# Side-chain replacements in a nanobody against a ModE-family regulator

The target is a putative ModE-family transcriptional regulator from Desulfobacteraceae, or possibly one domain of it.

Target sequence: MGNTHEKLRIKLWIECETGDSIFGEGQMRILETIQEQGSINAAAKTLKMGYRSMWGRLRKMEKRLGKPLLERHKGGAEGGHSDLTPEALEMIDKFKRLRLEIAEASETIFRQIYH

Starting nanobody, numbered sequentially along the chain: QVKLEESGGGLVQAGGSLRLSCAASERADRIISTAWFRQAPGAEREFVAVIFWLLGLTYYADSVKGRFTISRDNAKVTVYLQMNNLKREDTAVYFCAVKGIESESGDQYSEEYWGQGTQVTVSS

In silico complex, binder last:
Amino acid sequence: MGNTHEKLRIKLWIECETGDSIFGEGQMRILETIQEQGSINAAAKTLKMGYRSMWGRLRKMEKRLGKPLLERHKGGAEGGHSDLTPEALEMIDKFKRLRLEIAEASETIFRQIYH
Amino acid sequence: QVKLEESGGGLVQAGGSLRLSCAASERADRIISTAWFRQAPGAEREFVAVIFWLLGLTYYADSVKGRFTISRDNAKVTVYLQMNNLKREDTAVYFCAVKGIESESGDQYSEEYWGQGTQVTVSS
């Protein structure tokens, strides 16, 4: 009775026309971790990545996108912190929406082709 | 939570036409897709047609291709299923299903909502 049904998996990322990767799951995870932790240092620790390596990846992302991704704020009682820019938040939301839309459409296409 | 109002079912002679409607209580930009399914007595529910709101892409089951047309009205957040050249085998309860975008703690996922169904009966 209980047959295992196959499911389609998709991996998604965005490239510029030259083929350079602009944004994908890895880049989104880095930004989301910064958002959750409130600082780049805490995010680097969570992702088991060196602090300088984290900064290098962030600068590379900003250069490829042509947009700032982080805002630094002077600290209050707890010191300074980093927040995502509105541009970064919008990019994450759009990527999540794109991923969700493609996943739903591709499942429909998969079922029509593979019955 | 998305609420669906289905309408347009009824009795029609073979070769006739009907138009089903599915109005959603959600904004169009929060809807991924709207689909129609149907279930004849004693049968499993089967896919009929789907429209994806973002790009307007449509897909049809082979059994209805060329006879049925799915379309939308963004302003009314309503999807229509135009059923032409109806056959006795099209007799079924037709269900509207909407996949809406839900968000929780920064994550986005789809949630599926179903109408109560509308009867379509095709007679000789």

All structures here are computer models, and the binding effects are predicted from them rather than measured.

## I31→P, G106→D and Y109→L

Problem: How would I31→P in CDR1, with G106→D and Y109→L in CDR3, change the binder's engagement with the target?

Solution: It weakens predicted engagement. Proline and the loss of glycine both restrict a loop's backbone, while leucine removes an aromatic ring. Neither the start nor this mutant settles into a reliable pose, so contacts cannot explain the loss.

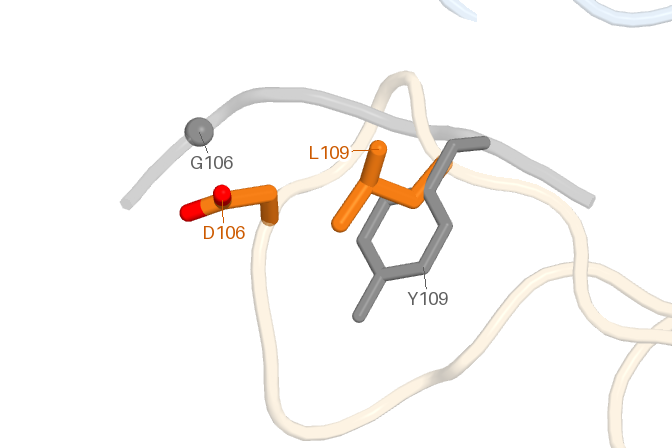
G106→D and Y109→L, with the old binder laid onto the new pose and no target residue near enough to draw; close-ups show old side chains in gray, new ones in orange and target residues in blue. Throughout, dashed lines are the polar contacts of just the one model drawn; the text counts only contacts that most of the models share.

## D29→A, F52→W and K99→R

Problem: What's the likely effect of D29→A in CDR1, F52→W in CDR2 and K99→R in CDR3?

Solution: Likely a loss in binding. The mutant drops a negative charge and enlarges two side chains, but its placement remains too uncertain to say which matters.

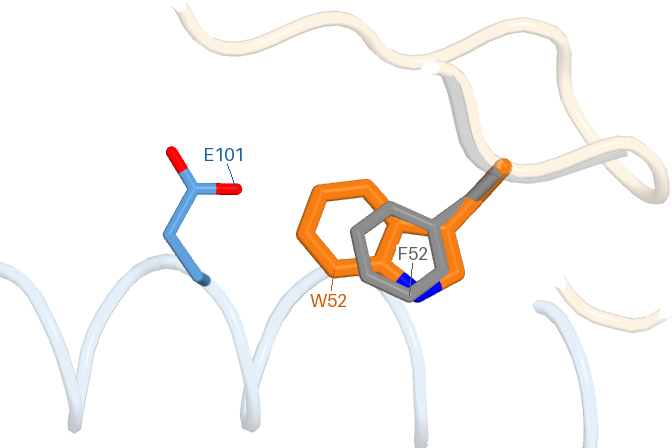
F52→W and target E101, with the old binder laid onto the new pose.

## I101→M, Y109→W and S110→F

Problem: Would I101→M, Y109→W and S110→F, all in CDR3, help or hurt the interaction?

Solution: Hurt, in the model. Large hydrophobic side chains pay off when they have somewhere to fit, and no dependable binding mode emerges for these.

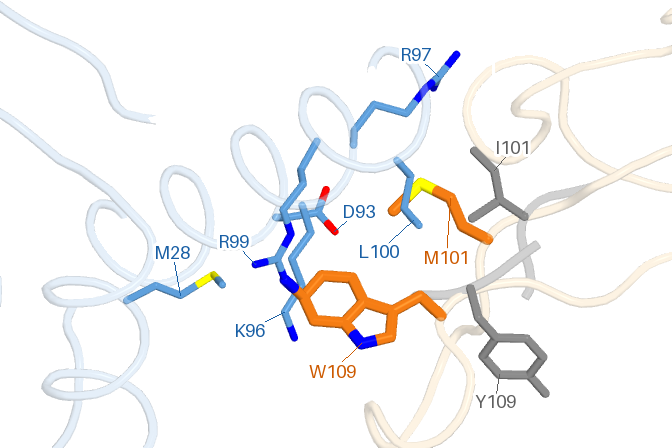
I101→M and Y109→W with target M28, D93, K96, R97, R99 and L100.

## S110→W

Problem: Is the CDR3 mutant S110→W a gain, a loss or neutral for binding?

Solution: A predicted loss. Because this replacement comes alone, it suggests that tryptophan suits the position less well than small, polar serine. With the pose unresolved, the structural cause is unknown.

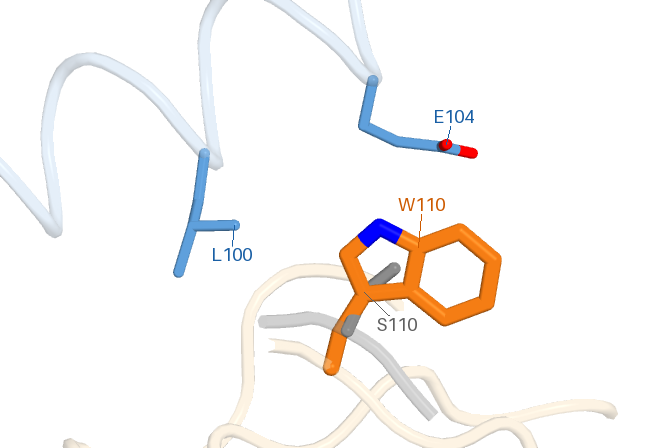
S110→W with target L100 and E104.

## Y59→A

Problem: How would Y59→A in CDR2 change engagement with the target?

Solution: It strengthens predicted engagement. The binder now adopts a credible pose, with its A59 resting against target Q112. Alanine keeps only a methyl group, so the tyrosine ring may have obstructed a close approach. This mutant becomes the current lead.

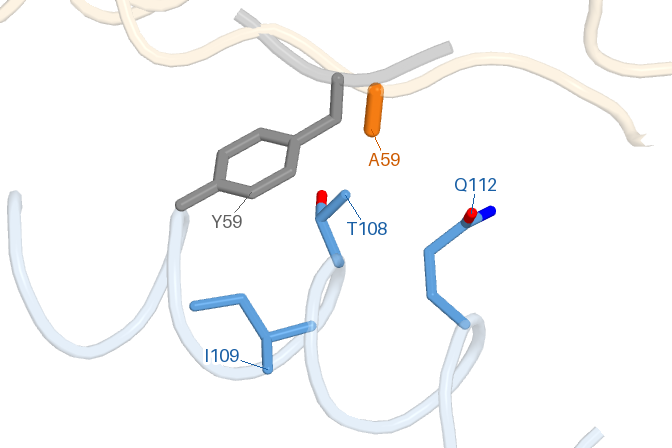
Y59→A with target T108, I109 and Q112.

## D29→N

Problem: What's the likely effect of D29→N in CDR1?

Solution: Likely no real change. Both aspartate and asparagine hydrogen-bond to target R97 through the binder's backbone, which probably explains why removing the side-chain charge matters so little. The current lead keeps D29.

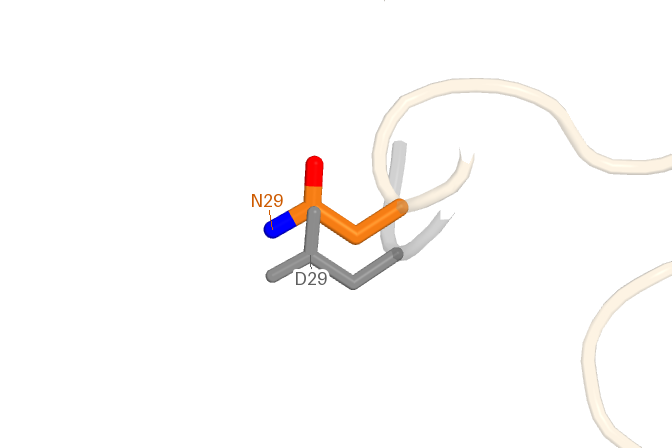
D29→N, with no target residue near enough to draw.

## R30→Q, F52→W and Q108→H

Problem: Would R30→Q in CDR1, F52→W in CDR2 and Q108→H in CDR3 help or hurt?

Solution: They are predicted to hurt. In the current lead, binder F52 lies against target E104, A105 and T108. Binder Q108 hydrogen-bonds to the side chain and backbone of target D93 and leans on K96 and R97.

The mutant has no convincing pose. Removing binder R30's positive charge near target R97 might ease repulsion, but any such benefit seems outweighed, perhaps by the poor fit of a new ring.

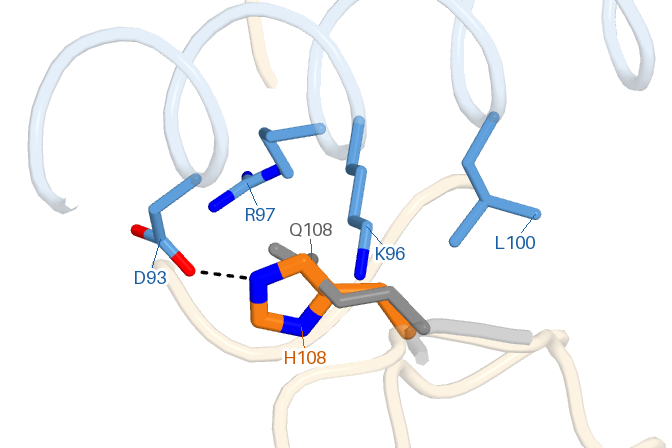
Q108→H with target D93, K96, R97 and L100.

## I101→L, Q108→F and S110→R

Problem: Is the CDR3 combination I101→L, Q108→F and S110→R a gain, a loss or neutral?

Solution: A large predicted loss. The current lead's I101 fits against target R97 and L100, while its Q108 and S110 hydrogen-bond to target D93 and E104, respectively. Leucine shifts the branch point, phenylalanine lacks a polar tip, and arginine needs far more room than serine. Any of these could be why the pose becomes unreliable.

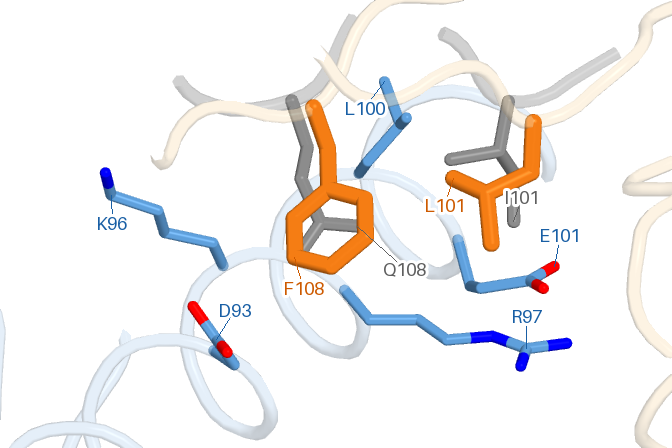
Q108→F and I101→L with target D93, K96, R97, L100 and E101.

## I32→P and K99→R

Problem: How would I32→P in CDR1 and K99→R in CDR3 change engagement?

Solution: They sharply weaken predicted engagement. Binder I32 nestles against target L100, E101 and E104, and binder K99 touches E104 and forms a salt bridge with it. The mutant loses that well-defined pose. Proline may distort the loop, or arginine may keep the charge while spoiling the fit.

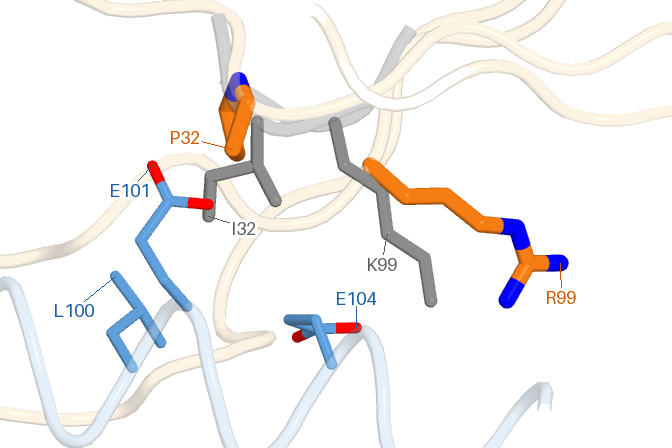
I32→P and K99→R with target L100, E101 and E104, the mutant laid onto the earlier design's pose.

## I32→V, L54→I and Q108→Y

Problem: What's the likely effect of I32→V in CDR1, L54→I in CDR2 and Q108→Y in CDR3?

Solution: Likely a large gain in binding. Binder L54 touches only target E101, whereas I54 also reaches R97 and L98 and adds a backbone hydrogen bond to E101. Binder Y108 gives up the bond to target D93's backbone but keeps one to its side chain, and lies against D93, K96 and R97. A tyrosine ring suits the long hydrocarbon stems of lysine and arginine. The smaller binder V32 keeps target L100 and E101 but lets go of E104.

Elsewhere, binder R30 gains a salt bridge to target D93, and binder F52 and W53 engage target E101, the latter through a backbone hydrogen bond. Binder D107 escapes the like charge of target E32, while binder A59 and K99 lose their packing on target Q112 and E104. The credit cannot be divided, and all three replacements enter the current lead.

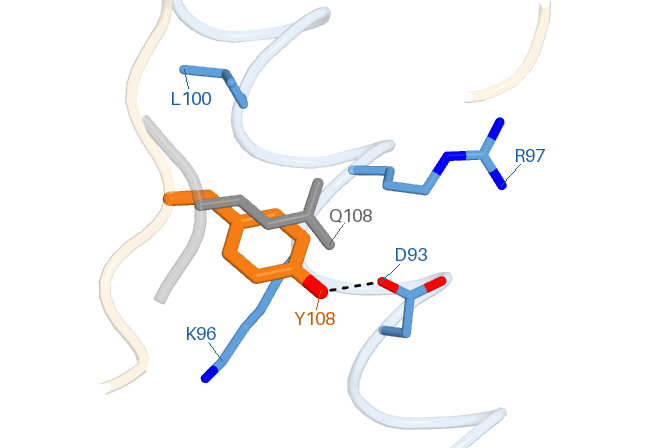
Q108→Y with target D93, K96, R97 and L100.

## Y108→F and Y109→F

Problem: Would Y108→F and Y109→F in CDR3 help or hurt?

Solution: They hurt badly, by prediction. Binder F108 still lies against target D93, K96 and R97, but without the hydroxyl it cannot hydrogen-bond to D93. Binder position 109 only grazes target L100 with either ring.

The binder's R30 salt bridge and I54's contact with target L98 also vanish, though its V32 regains target E104. The hydroxyl at 108 is the likelier culprit, but it is not tested alone.

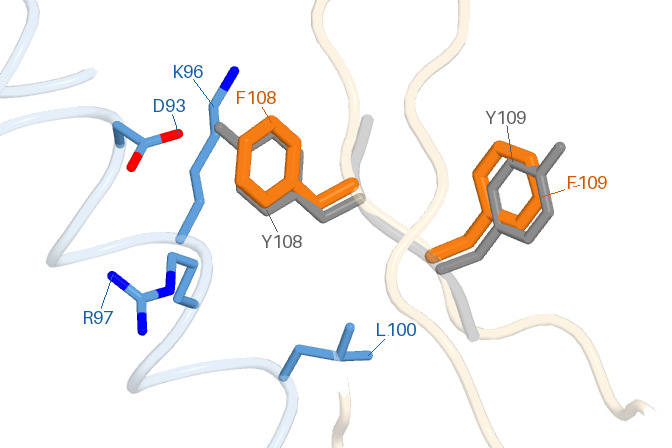
Y108→F and Y109→F with target D93, K96, R97 and L100.

## I54→V and Y109→M

Problem: Is I54→V in CDR2 with Y109→M in CDR3 a gain, a loss or neutral?

Solution: A large predicted loss. One carbon smaller, binder V54 still touches target E101 but loses R97, L98 and the backbone hydrogen bond. Binder M109, like tyrosine, merely brushes target L100.

The binder's R30 moves away from target D93 and R97, and its F52 leaves E101, while its V32 and A59 pick up target E104 and Q112. Isoleucine's extra reach may help seat the whole binder, although a role for M109 cannot be excluded.

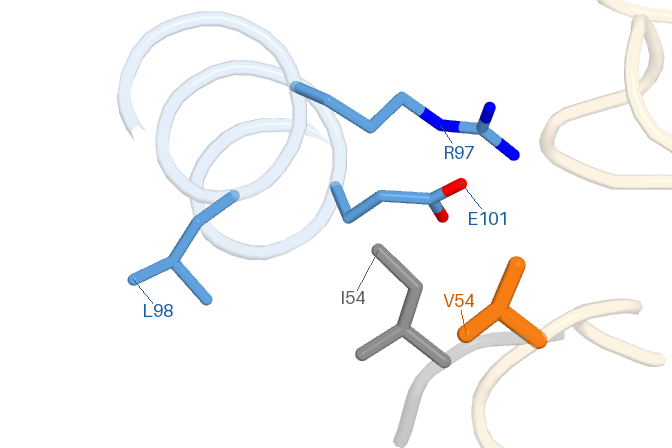
I54→V with target R97, L98 and E101.

## S103→E

Problem: How would S103→E in CDR3 change engagement?

Solution: It greatly weakens predicted engagement. Neither side chain makes a lasting target contact, so the effect appears indirect. The binder loses R30's salt bridge to target D93 and the contacts of F52 and W53 with target E101. In exchange, its D107 pairs with target R99, and its V32 and A59 touch target E104 and Q112. Another negative charge in this already acidic loop may shift how the binder sits.

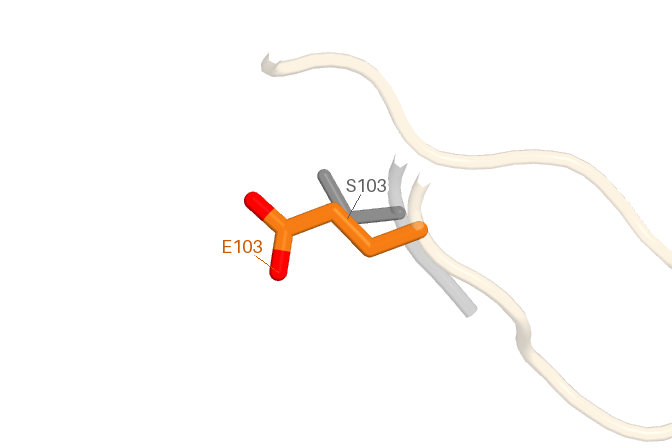
S103→E, with no target residue near enough to draw.

## Y108→R and Y109→K

Problem: What's the likely effect of Y108→R and Y109→K in CDR3?

Solution: Likely a large loss in binding. Binder Y108's hold on target D93, K96 and R97 and binder Y109's light touch on target L100 give way to an uncertain pose. Arginine could in principle pair with D93, but two new positive charges near target K96 and R97 may be repelled.

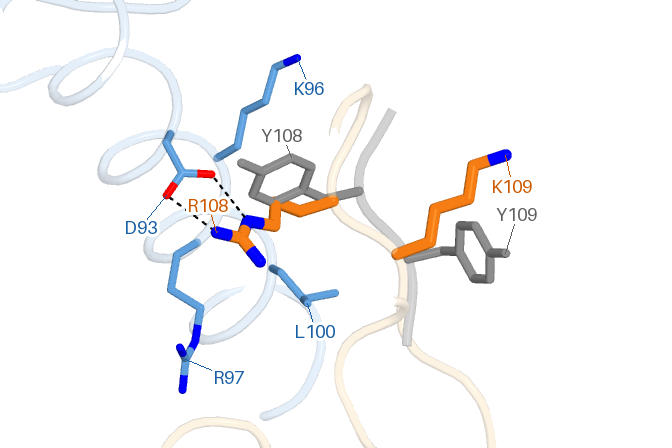
Y108→R and Y109→K with target D93, K96, R97 and L100.

## I31→L and A59→P

Problem: Would I31→L in CDR1 and A59→P in CDR2 help or hurt?

Solution: Help, according to the model. Binder A59 only skims target T108 and Q112, whereas P59 sits against T108. Binder position 31 remains in marginal contact with target E101. Binder V32 regains target E104, and binder L57 loses target A105.

Proline's compact ring may fill space that alanine leaves open, though leucine could also contribute. Both replacements join the current lead.

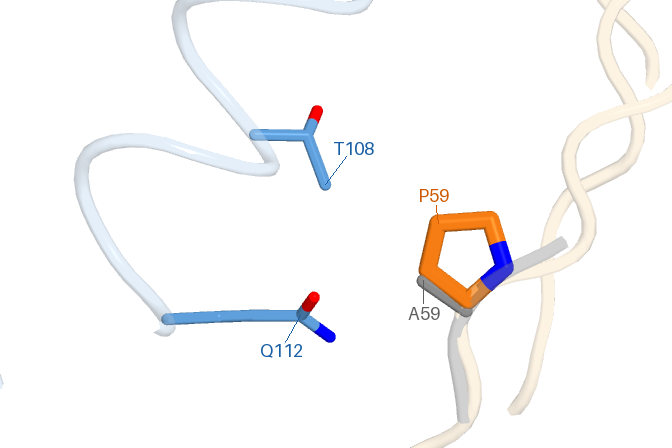
A59→P with target T108 and Q112.

## F52→M and L55→K

Problem: Is the CDR2 pair F52→M and L55→K a gain, a loss or neutral?

Solution: A large predicted loss. Binder F52 covers target E101, E104 and A105, while binder L55 touches target E101 and I102 and bonds to E101 through its backbone. The mutant has no trustworthy pose. Flexible methionine may be a poor substitute for a flat ring, and lysine may put a charge against hydrophobic I102.

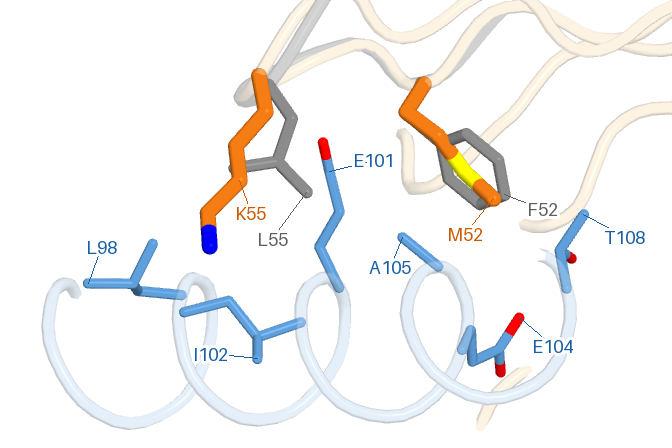
F52→M and L55→K with target L98, E101, I102, E104, A105 and T108, the mutant laid onto the earlier design's pose.

## The final design

The best design carries I31→L, I32→V, L54→I, Y59→P and Q108→Y. It is predicted to bind far better than the start, with moderate confidence in the modelled interface.

Final sequence: QVKLEESGGGLVQAGGSLRLSCAASERADRLVSTAWFRQAPGAEREFVAVIFWILGLTPYADSVKGRFTISRDNAKVTVYLQMNNLKREDTAVYFCAVKGIESESGDYYSEEYWGQGTQVTVSS

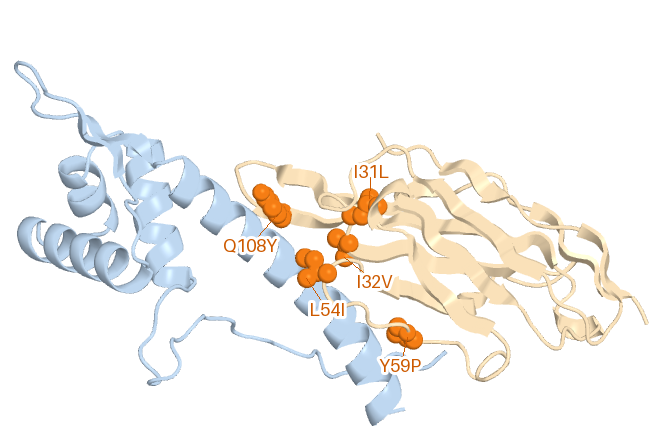
The final complex, with the target in pale blue, the binder in pale orange and side chains that differ from the start as orange spheres.

## What this target wants

The predictions favor a binder that follows the target's helical surface from D93 to about I109, combining hydrophobic packing with polar anchors. Much of the evidence comes from combined replacements, so individual preferences are tentative.

Around target D93, K96 and R97, they favor a ring with a hydrogen-bonding tip at binder position 108, supplied by tyrosine. Binder R30 pairs with D93 despite the nearby positive R97, and the backbones of binder D29 and G106 bond to target R97 and K96, respectively.

In the middle, target E101 hydrogen-bonds to the backbones of binder W53, I54 and L55. The favored side chains around it are hydrophobic: isoleucine at binder 54 reaching target L98, leucine at 55 against I102, phenylalanine at 52 over A105, and V32 and I101 against L100. Target E104 takes a salt bridge from binder K99 and a hydrogen bond from small, polar S110. Farther along, binder L57 meets target I109, and a compact residue at binder 59 fits beside target T108.

The predictions disfavor tyrosine at binder 59, tryptophan at 110 and glutamate at 103, each tested alone. Combined mutants also argue against removing the hydroxyl at 108, shortening 54, adding positive charge at 108 and 109, or disturbing the hydrophobic pair at 52 and 55.